Nanobody mutants against UPF0235 protein DD637_06395

The target was UPF0235 protein DD637_06395 from the PVC group: MADWLAETPEGVVVAVKARPRSSRAGLDGFFDGAVKVRVRCAPVDGKANKELVETLADAFGLPKSAVVFVSGETSKTKRLLLRGVSAARVRSVVGC

The starting nanobody, numbered sequentially like the target: QVQLVESGGGLVQPGGSLRLSCAASGFSLSSRDTYWVRQAPGKGPEWLSHMNPSGSTKKYTDSVKGRFTISRDNAKNTLYLQMNSLKPDDTAVYYCVALDEGGIGRLYWGQGTQVTVSS

The predicted pose of the binder on its target:
């Protein structure tokens, strides 16, 4: 089973699908093996990715520097490392 | 351009040792978070180790703690993974990873080096 969540010695890697051009930013539940995240920005010039990082940081109470891309900057499914958080914390916030 | 190149992989018998090297170009490792990650056939990536920018904090996953050591030579701009007491379960492609915090933070990955532990 491909897991949406992988533990690391420093934090947790999560699979994410962004919904650009949304009226509100924020976590939008879990679907199809990924955390859904609404962002307002259009998916151009990296703006949606920057807002995605900010939205995840806010949702988990992290500084922006603790949310970094692992892979998938230009893909539908992205993977980001959330530094300094436990898997239990991530599951609690996402509601899984 | 940023490049990470791993080397030092190969075939080794159980109980043996290898040292992996990761030469960086296009940026300095001395100011960056660095990681070792491996991927065995049919499995997801396993994040093995992390070293902070100063090198003062080094962390390991339980499966390698006490056997593997992350280190860095800043003058050579090279990251290392010393692997001792190797087991067949350590067979995987090993990746060097470094954090770049310019703009949006992102991880840069090497191409990987194969390690095979077999009789």
């Amino acid at each position: 089973m491909a897991d949406w969540l992988a533990e690391t010695p420093e934090g947790v890697v999560v699979a994410v699908k962004a919904r650009p051009r949304s009226s509100r930013a924020g976590l939008d539940g879990f679907f199809d093996g990924a955390v859904k995240v609404r962002v307002r920005c259009a998916p151009v010039d990296g703006k949606a990715n920057k807002e995605l990082v900010e939205t995840l940081a806010d949702a988990f109470g992290l500084p922006k520097s603790a949310v970094v891309f692992v892979s998938g900057e230009t893909s539908k499914t992205k993977r980001l490392l959330l530094r300094g958080v436990s898997a239990a914390r991530v599951r609690s916030v996402v509601g899984c | 351009q940023v490049q990470l190149v791993e080397s030092g992989g190969g075939l080794v018998q159980p109980g043996g040792s290898l040292r992996l090297s990761c030469a960086a170009s296009g940026f300095s490792l001395s100011s960056r978070d660095t990681y070792w990650v491996r991927q065995a056939p049919g499995k997801g990536p396993e994040w093995l180790s992390h070293m902070n920018p100063s090198g003062s904090t080094k962390k390991y996953t339980d499966s390698v703690k006490g056997r593997f050591t992350i280190s860095r030579d800043n003058a050579k701009n090279t990251l290392y993974l010393q692997m001792n007491s190797l087991k067949p379960d350590d067979t995987a492609v090993y990746y060097c990873v470094a954090l770049d915090e310019g703009g949006i933070g992102r991880l840069y990955w090497g191409q990987g080096t194969q390690v095979t532990v077999s009789s």

All structures and binding effects here were model predictions, and experiments might show otherwise.

Carrying G105L, the complex was predicted to be far less stable than with the starting design, which served as the baseline. G105, in the binder's CDR3, had formed a backbone-to-backbone hydrogen bond with F69 on a target strand. With leucine there, the model could not place the binder reliably. A bulky, branched, nonpolar side chain may have fitted poorly where the backbones met.

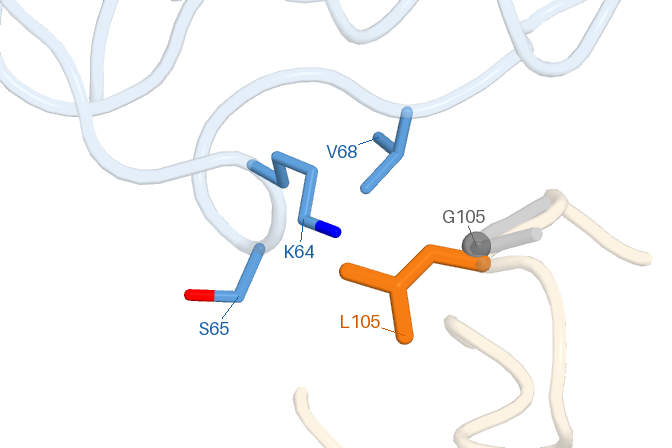
G105L overlaid on the earlier pose near target K64, S65 and V68, with the old residue gray, the new one orange and target residues blue. The close-ups each come from a single predicted structure, whose polar contacts are dashed; the text goes by what most predictions agree on, which may be fewer bonds.

The binder bearing I104F was predicted to stick to the target less well than the baseline. I104, in CDR3, had rested against target helix residues N49 and K50 and strand residue F69. Phenylalanine kept the helix contacts and reached V53, but lost F69. Elsewhere, binder E101 lost its salt bridge to target R83, binder L107 its backbone bond to F69, and binder W109 its contact with target V70. The larger ring probably nudged the loop away from the strand.

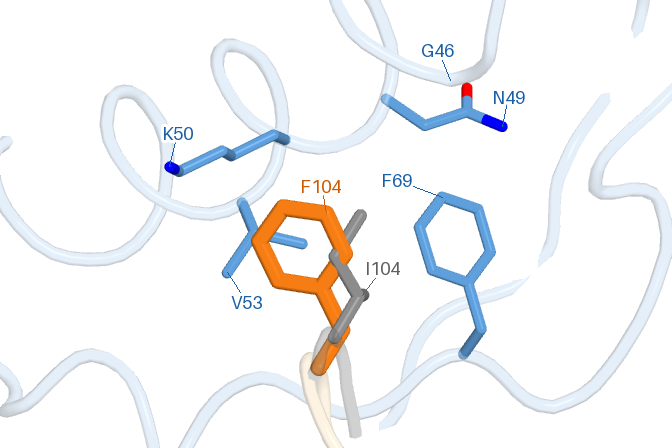
I104F among target G46, N49, K50, V53 and F69.

The modeled complex suggested that K59V greatly loosened binding relative to the baseline. K59, in CDR2, had lain against target loop residue P9, and the valine mutant had no dependable pose. The long aliphatic stem of lysine can cover a proline ring that a short valine may not reach, although that contact alone hardly explained so large an effect.

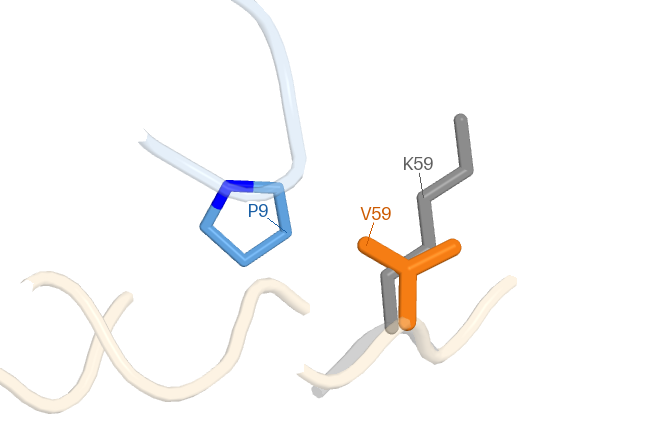
K59V beside target P9.

For the E101D mutant, the interface was predicted to bind about as well as the baseline. E101, in CDR3, had formed a salt bridge with target R83, whereas the shorter aspartate made no lasting contact. That bridge therefore seemed to contribute little. The baseline was kept.

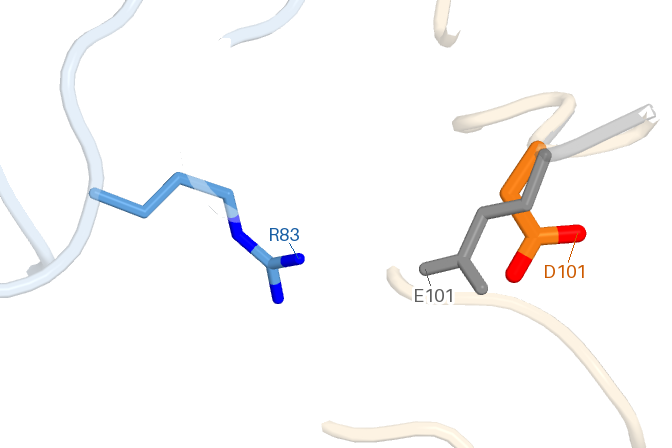
E101D near target R83.

L107V left the nanobody a far weaker predicted binder. L107, in CDR3, had covered target V68 and V70 while its backbone bonded to F69. No trustworthy pose emerged with valine. Shorter and branched closer to the backbone, it probably could not span this hydrophobic stretch of strand.

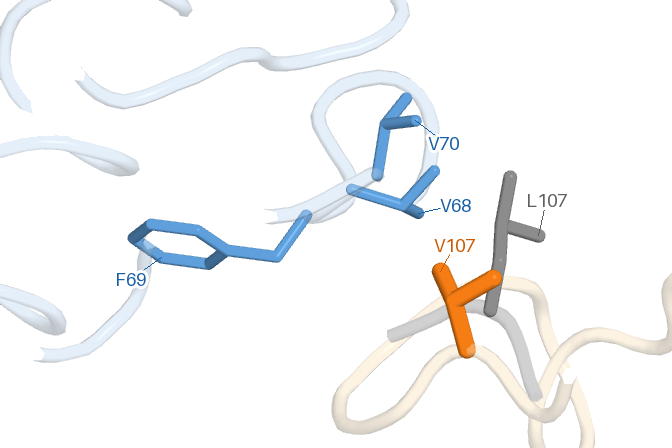
L107V overlaid on the earlier pose, with target V68, F69 and V70.

With H50R, the computed complex appeared much less stable than the baseline. H50, in CDR2, had sat against target loop residue E10 and hydrogen-bonded to it. Arginine could in principle pair with that glutamate, but the binder's position became uncertain. The longer, positive side chain may have been hard to accommodate with target R83 nearby.

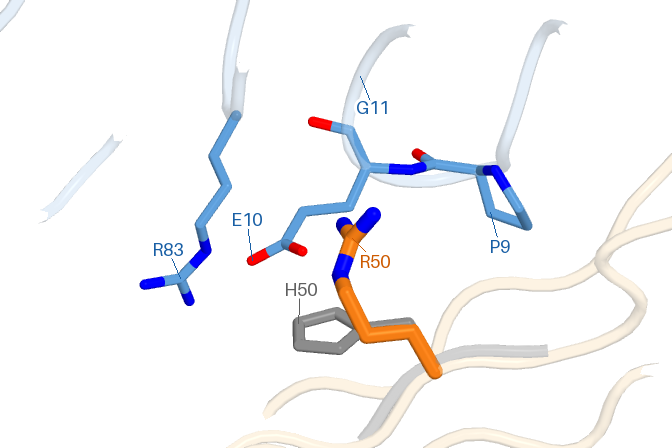
H50R overlaid on the earlier pose, with target P9, E10, G11 and R83.

The binder bearing D33E was expected to hold the target far more weakly than the baseline. D33, in CDR1, had formed a salt bridge with target R83 while lying close to the like-charged target E10. The mutant did not settle into a reliable pose. Since the charge was unchanged, the extra length was the likely problem, perhaps spoiling the bridge or bringing the two acids closer.

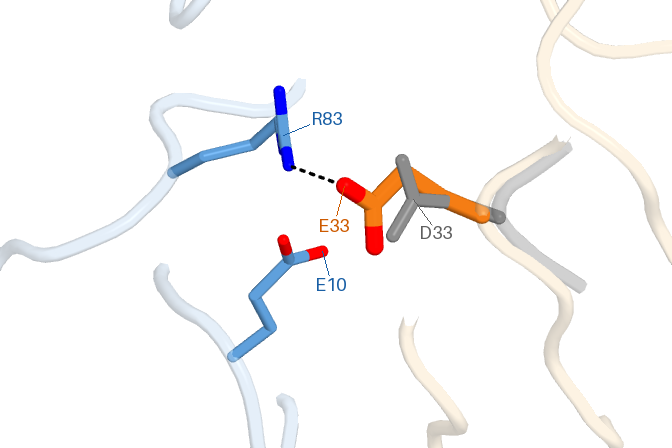
D33E with target E10 and R83.

Modeling suggested that I104R loosened binding sharply against the baseline. Isoleucine's contacts with target N49, K50 and F69 gave way to an ill-defined binding mode. A long, positive side chain plausibly suited neither the nonpolar ring of F69 nor the charge of K50.

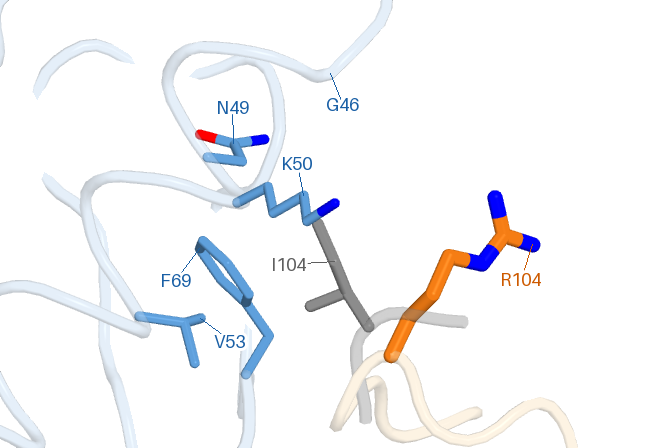
I104R among target G46, N49, K50, V53 and F69.

For the I104N mutant, predicted binding was far worse than the baseline. Asparagine is close to isoleucine in size but polar, and the model found no convincing placement for the binder. Together with the phenylalanine and arginine results, this suggested that the site between the target's helix and F69 favored a hydrophobic side chain of moderate bulk.

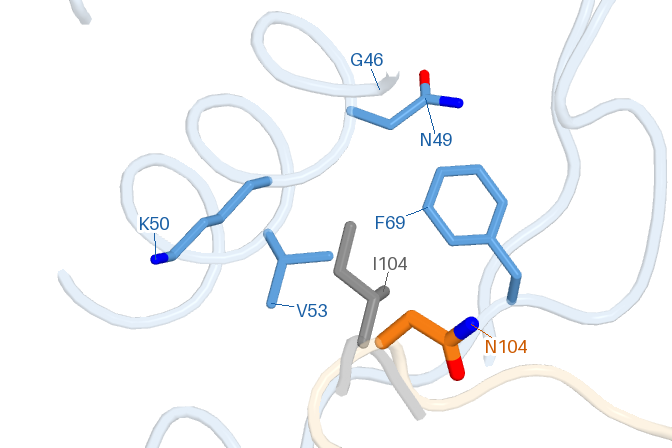
I104N overlaid on the earlier pose, with target G46, N49, K50, V53 and F69.

D100M made the nanobody a stronger predicted binder than the baseline. Neither aspartate nor methionine at this CDR3 position touched the target consistently, and the neighboring E101 lost its salt bridge to target R83. The contacts did not explain the gain, which may have come from the loop's own shape or charge. D100M became the baseline.

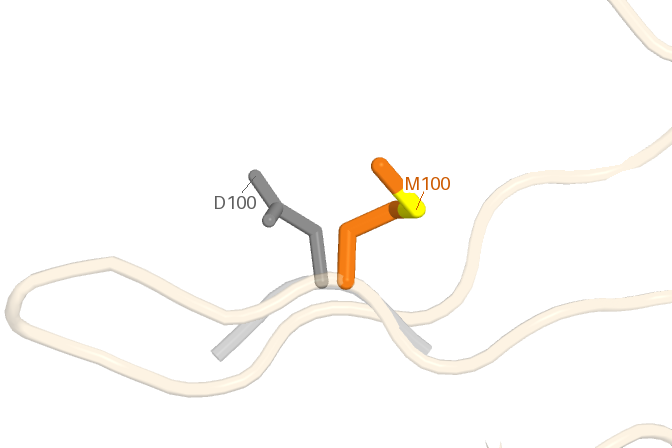
D100M, with no target residue close enough to be drawn.

Carrying L99M on top of D100M, the complex was predicted to be far less stable than the baseline. L99, in CDR3, had leaned on target V68, and with methionine the pose could not be assigned with confidence. Both residues are hydrophobic, and the contacts offered no clear reason for the drop.

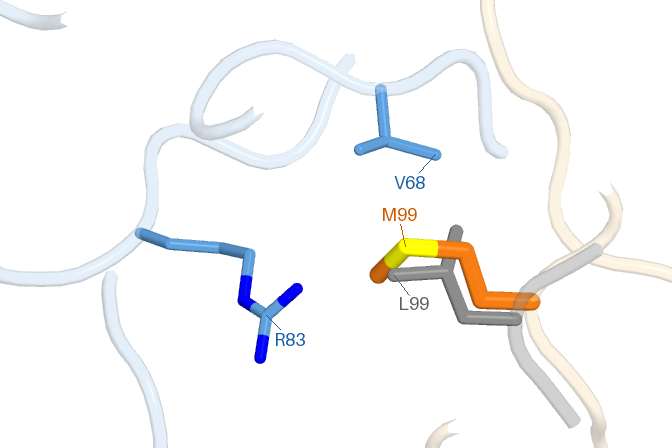
L99M near target V68 and R83.

The binder bearing H50R, now in the D100M background, was predicted to stick far less well than the baseline. This time the model gave a pose. Arginine stayed against target E10 and replaced histidine's hydrogen bond with a salt bridge, but it also came close to the positive target R83, and binder Y35 lost contact with target L81. Repulsion and crowding apparently outweighed the new ion pair, in keeping with the earlier H50R result.

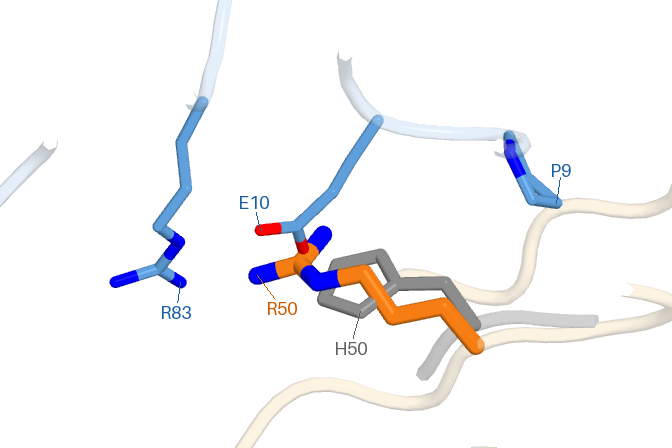
H50R with target P9, E10 and R83.

The modeled complex suggested that G103E tightened binding compared with the baseline. G103, in CDR3, had made no persistent contact. Glutamate lay along target K50 and formed a salt bridge with it, while framework residue W109 of the binder gained a hydrogen bond to the backbone of target V70. Pairing with the helix lysine probably helped seat the loop. The baseline became D100M/G103E.

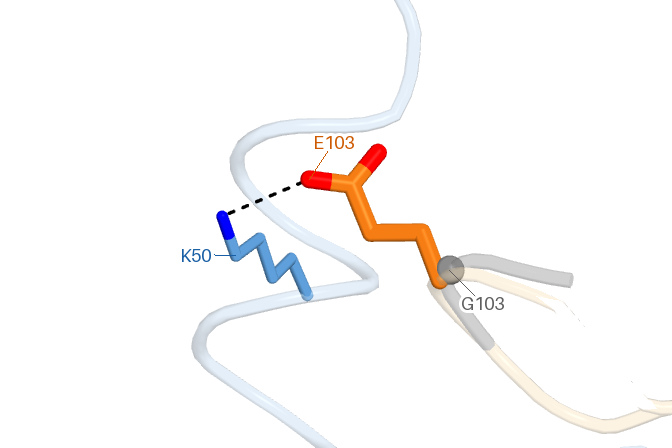
G103E beside target K50.

For L99M, added to D100M/G103E, the interface was computed to bind no differently from the baseline. Methionine preserved leucine's contact with target V68 and also touched R83. The contrast with the earlier L99M mutant suggested that tolerance depended on the rest of the loop, perhaps steadied here by E103. Methionine had helped in neither background, and leucine stayed.

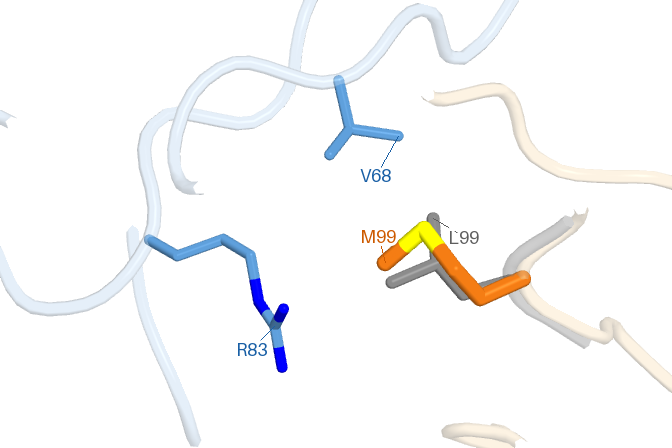
L99M with target V68 and R83.

G105N left the nanobody a stronger predicted binder than the baseline. Asparagine retained glycine's backbone bond to target F69, rested against V68 and added a hydrogen bond to the backbone of target S65. Binder D33 also no longer sat close to the like-charged target E10. Glycine was evidently not required here. A compact amide could satisfy a backbone group that leucine's side chain could not, though leucine had been tried in a different background. The baseline became D100M/G103E/G105N.

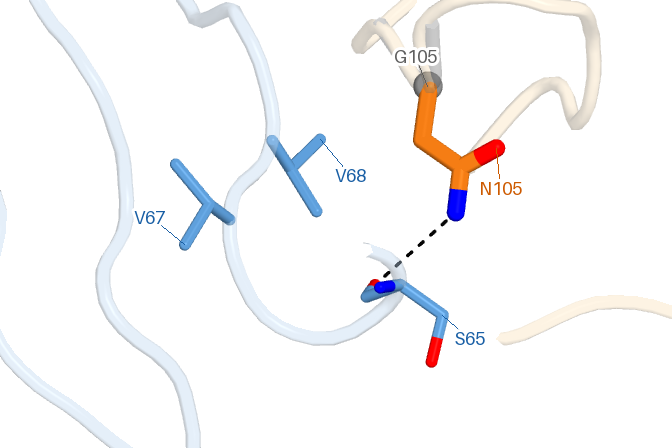
G105N with target S65, V67 and V68.

With K59R, the predicted complex appeared about as stable as the baseline. Arginine lay against target P9 just as lysine had. Set beside the valine result, this suggested that a long, positive side chain of either kind served, with length and charge left unseparated. Lysine was retained.

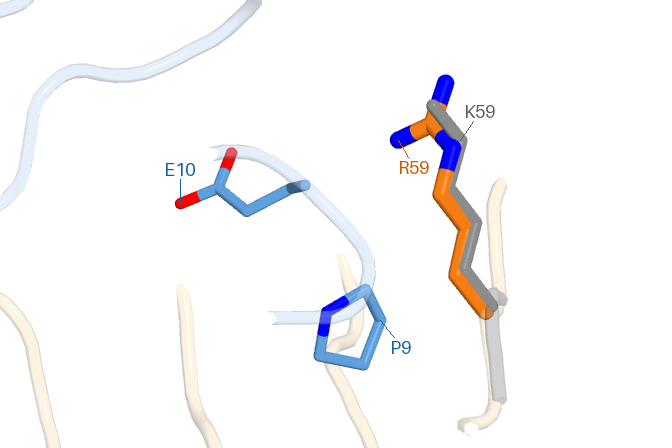
K59R near target P9 and E10.

The best design was D100M/G103E/G105N, with a confidently modeled interface and far better predicted binding than the start: QVQLVESGGGLVQPGGSLRLSCAASGFSLSSRDTYWVRQAPGKGPEWLSHMNPSGSTKKYTDSVKGRFTISRDNAKNTLYLQMNSLKPDDTAVYYCVALMEGEINRLYWGQGTQVTVSS

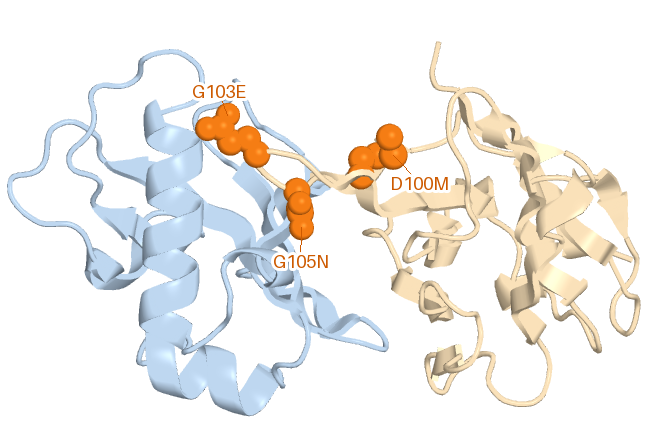
The whole final complex, with the target pale blue, the binder pale orange and the side chains that differ from the start as orange spheres.

The predictions favored a binder whose CDR3 ran along the target's V68 to V70 strand, with the backbones of N105 and L107 bonded to F69. Hydrophobic side chains covered this strand, with leucine at 99 and 107 and the framework tryptophans W47 and W109 against V70. Position 104 did best with a medium-sized aliphatic residue between the helix and F69. Beside it, the model preferred an acid at 103 for target K50 and a small hydrogen-bonding amide at 105 for the S65 backbone. Methionine was favored over aspartate at 100 without a steady contact, and the salt bridge from 101 appeared dispensable.

Around target P9, E10 and R83, the predictions favored keeping the short acid D33 for R83, histidine at 50 against E10, and lysine or arginine at 59 over P9. Binder Y35, which bonded to E10 and touched L81, was never varied. The changes to avoid, as modeled, were valine at 59 or 107, a longer acid at 33, arginine at 50, leucine at 105, and aromatic, positive or polar replacements at 104.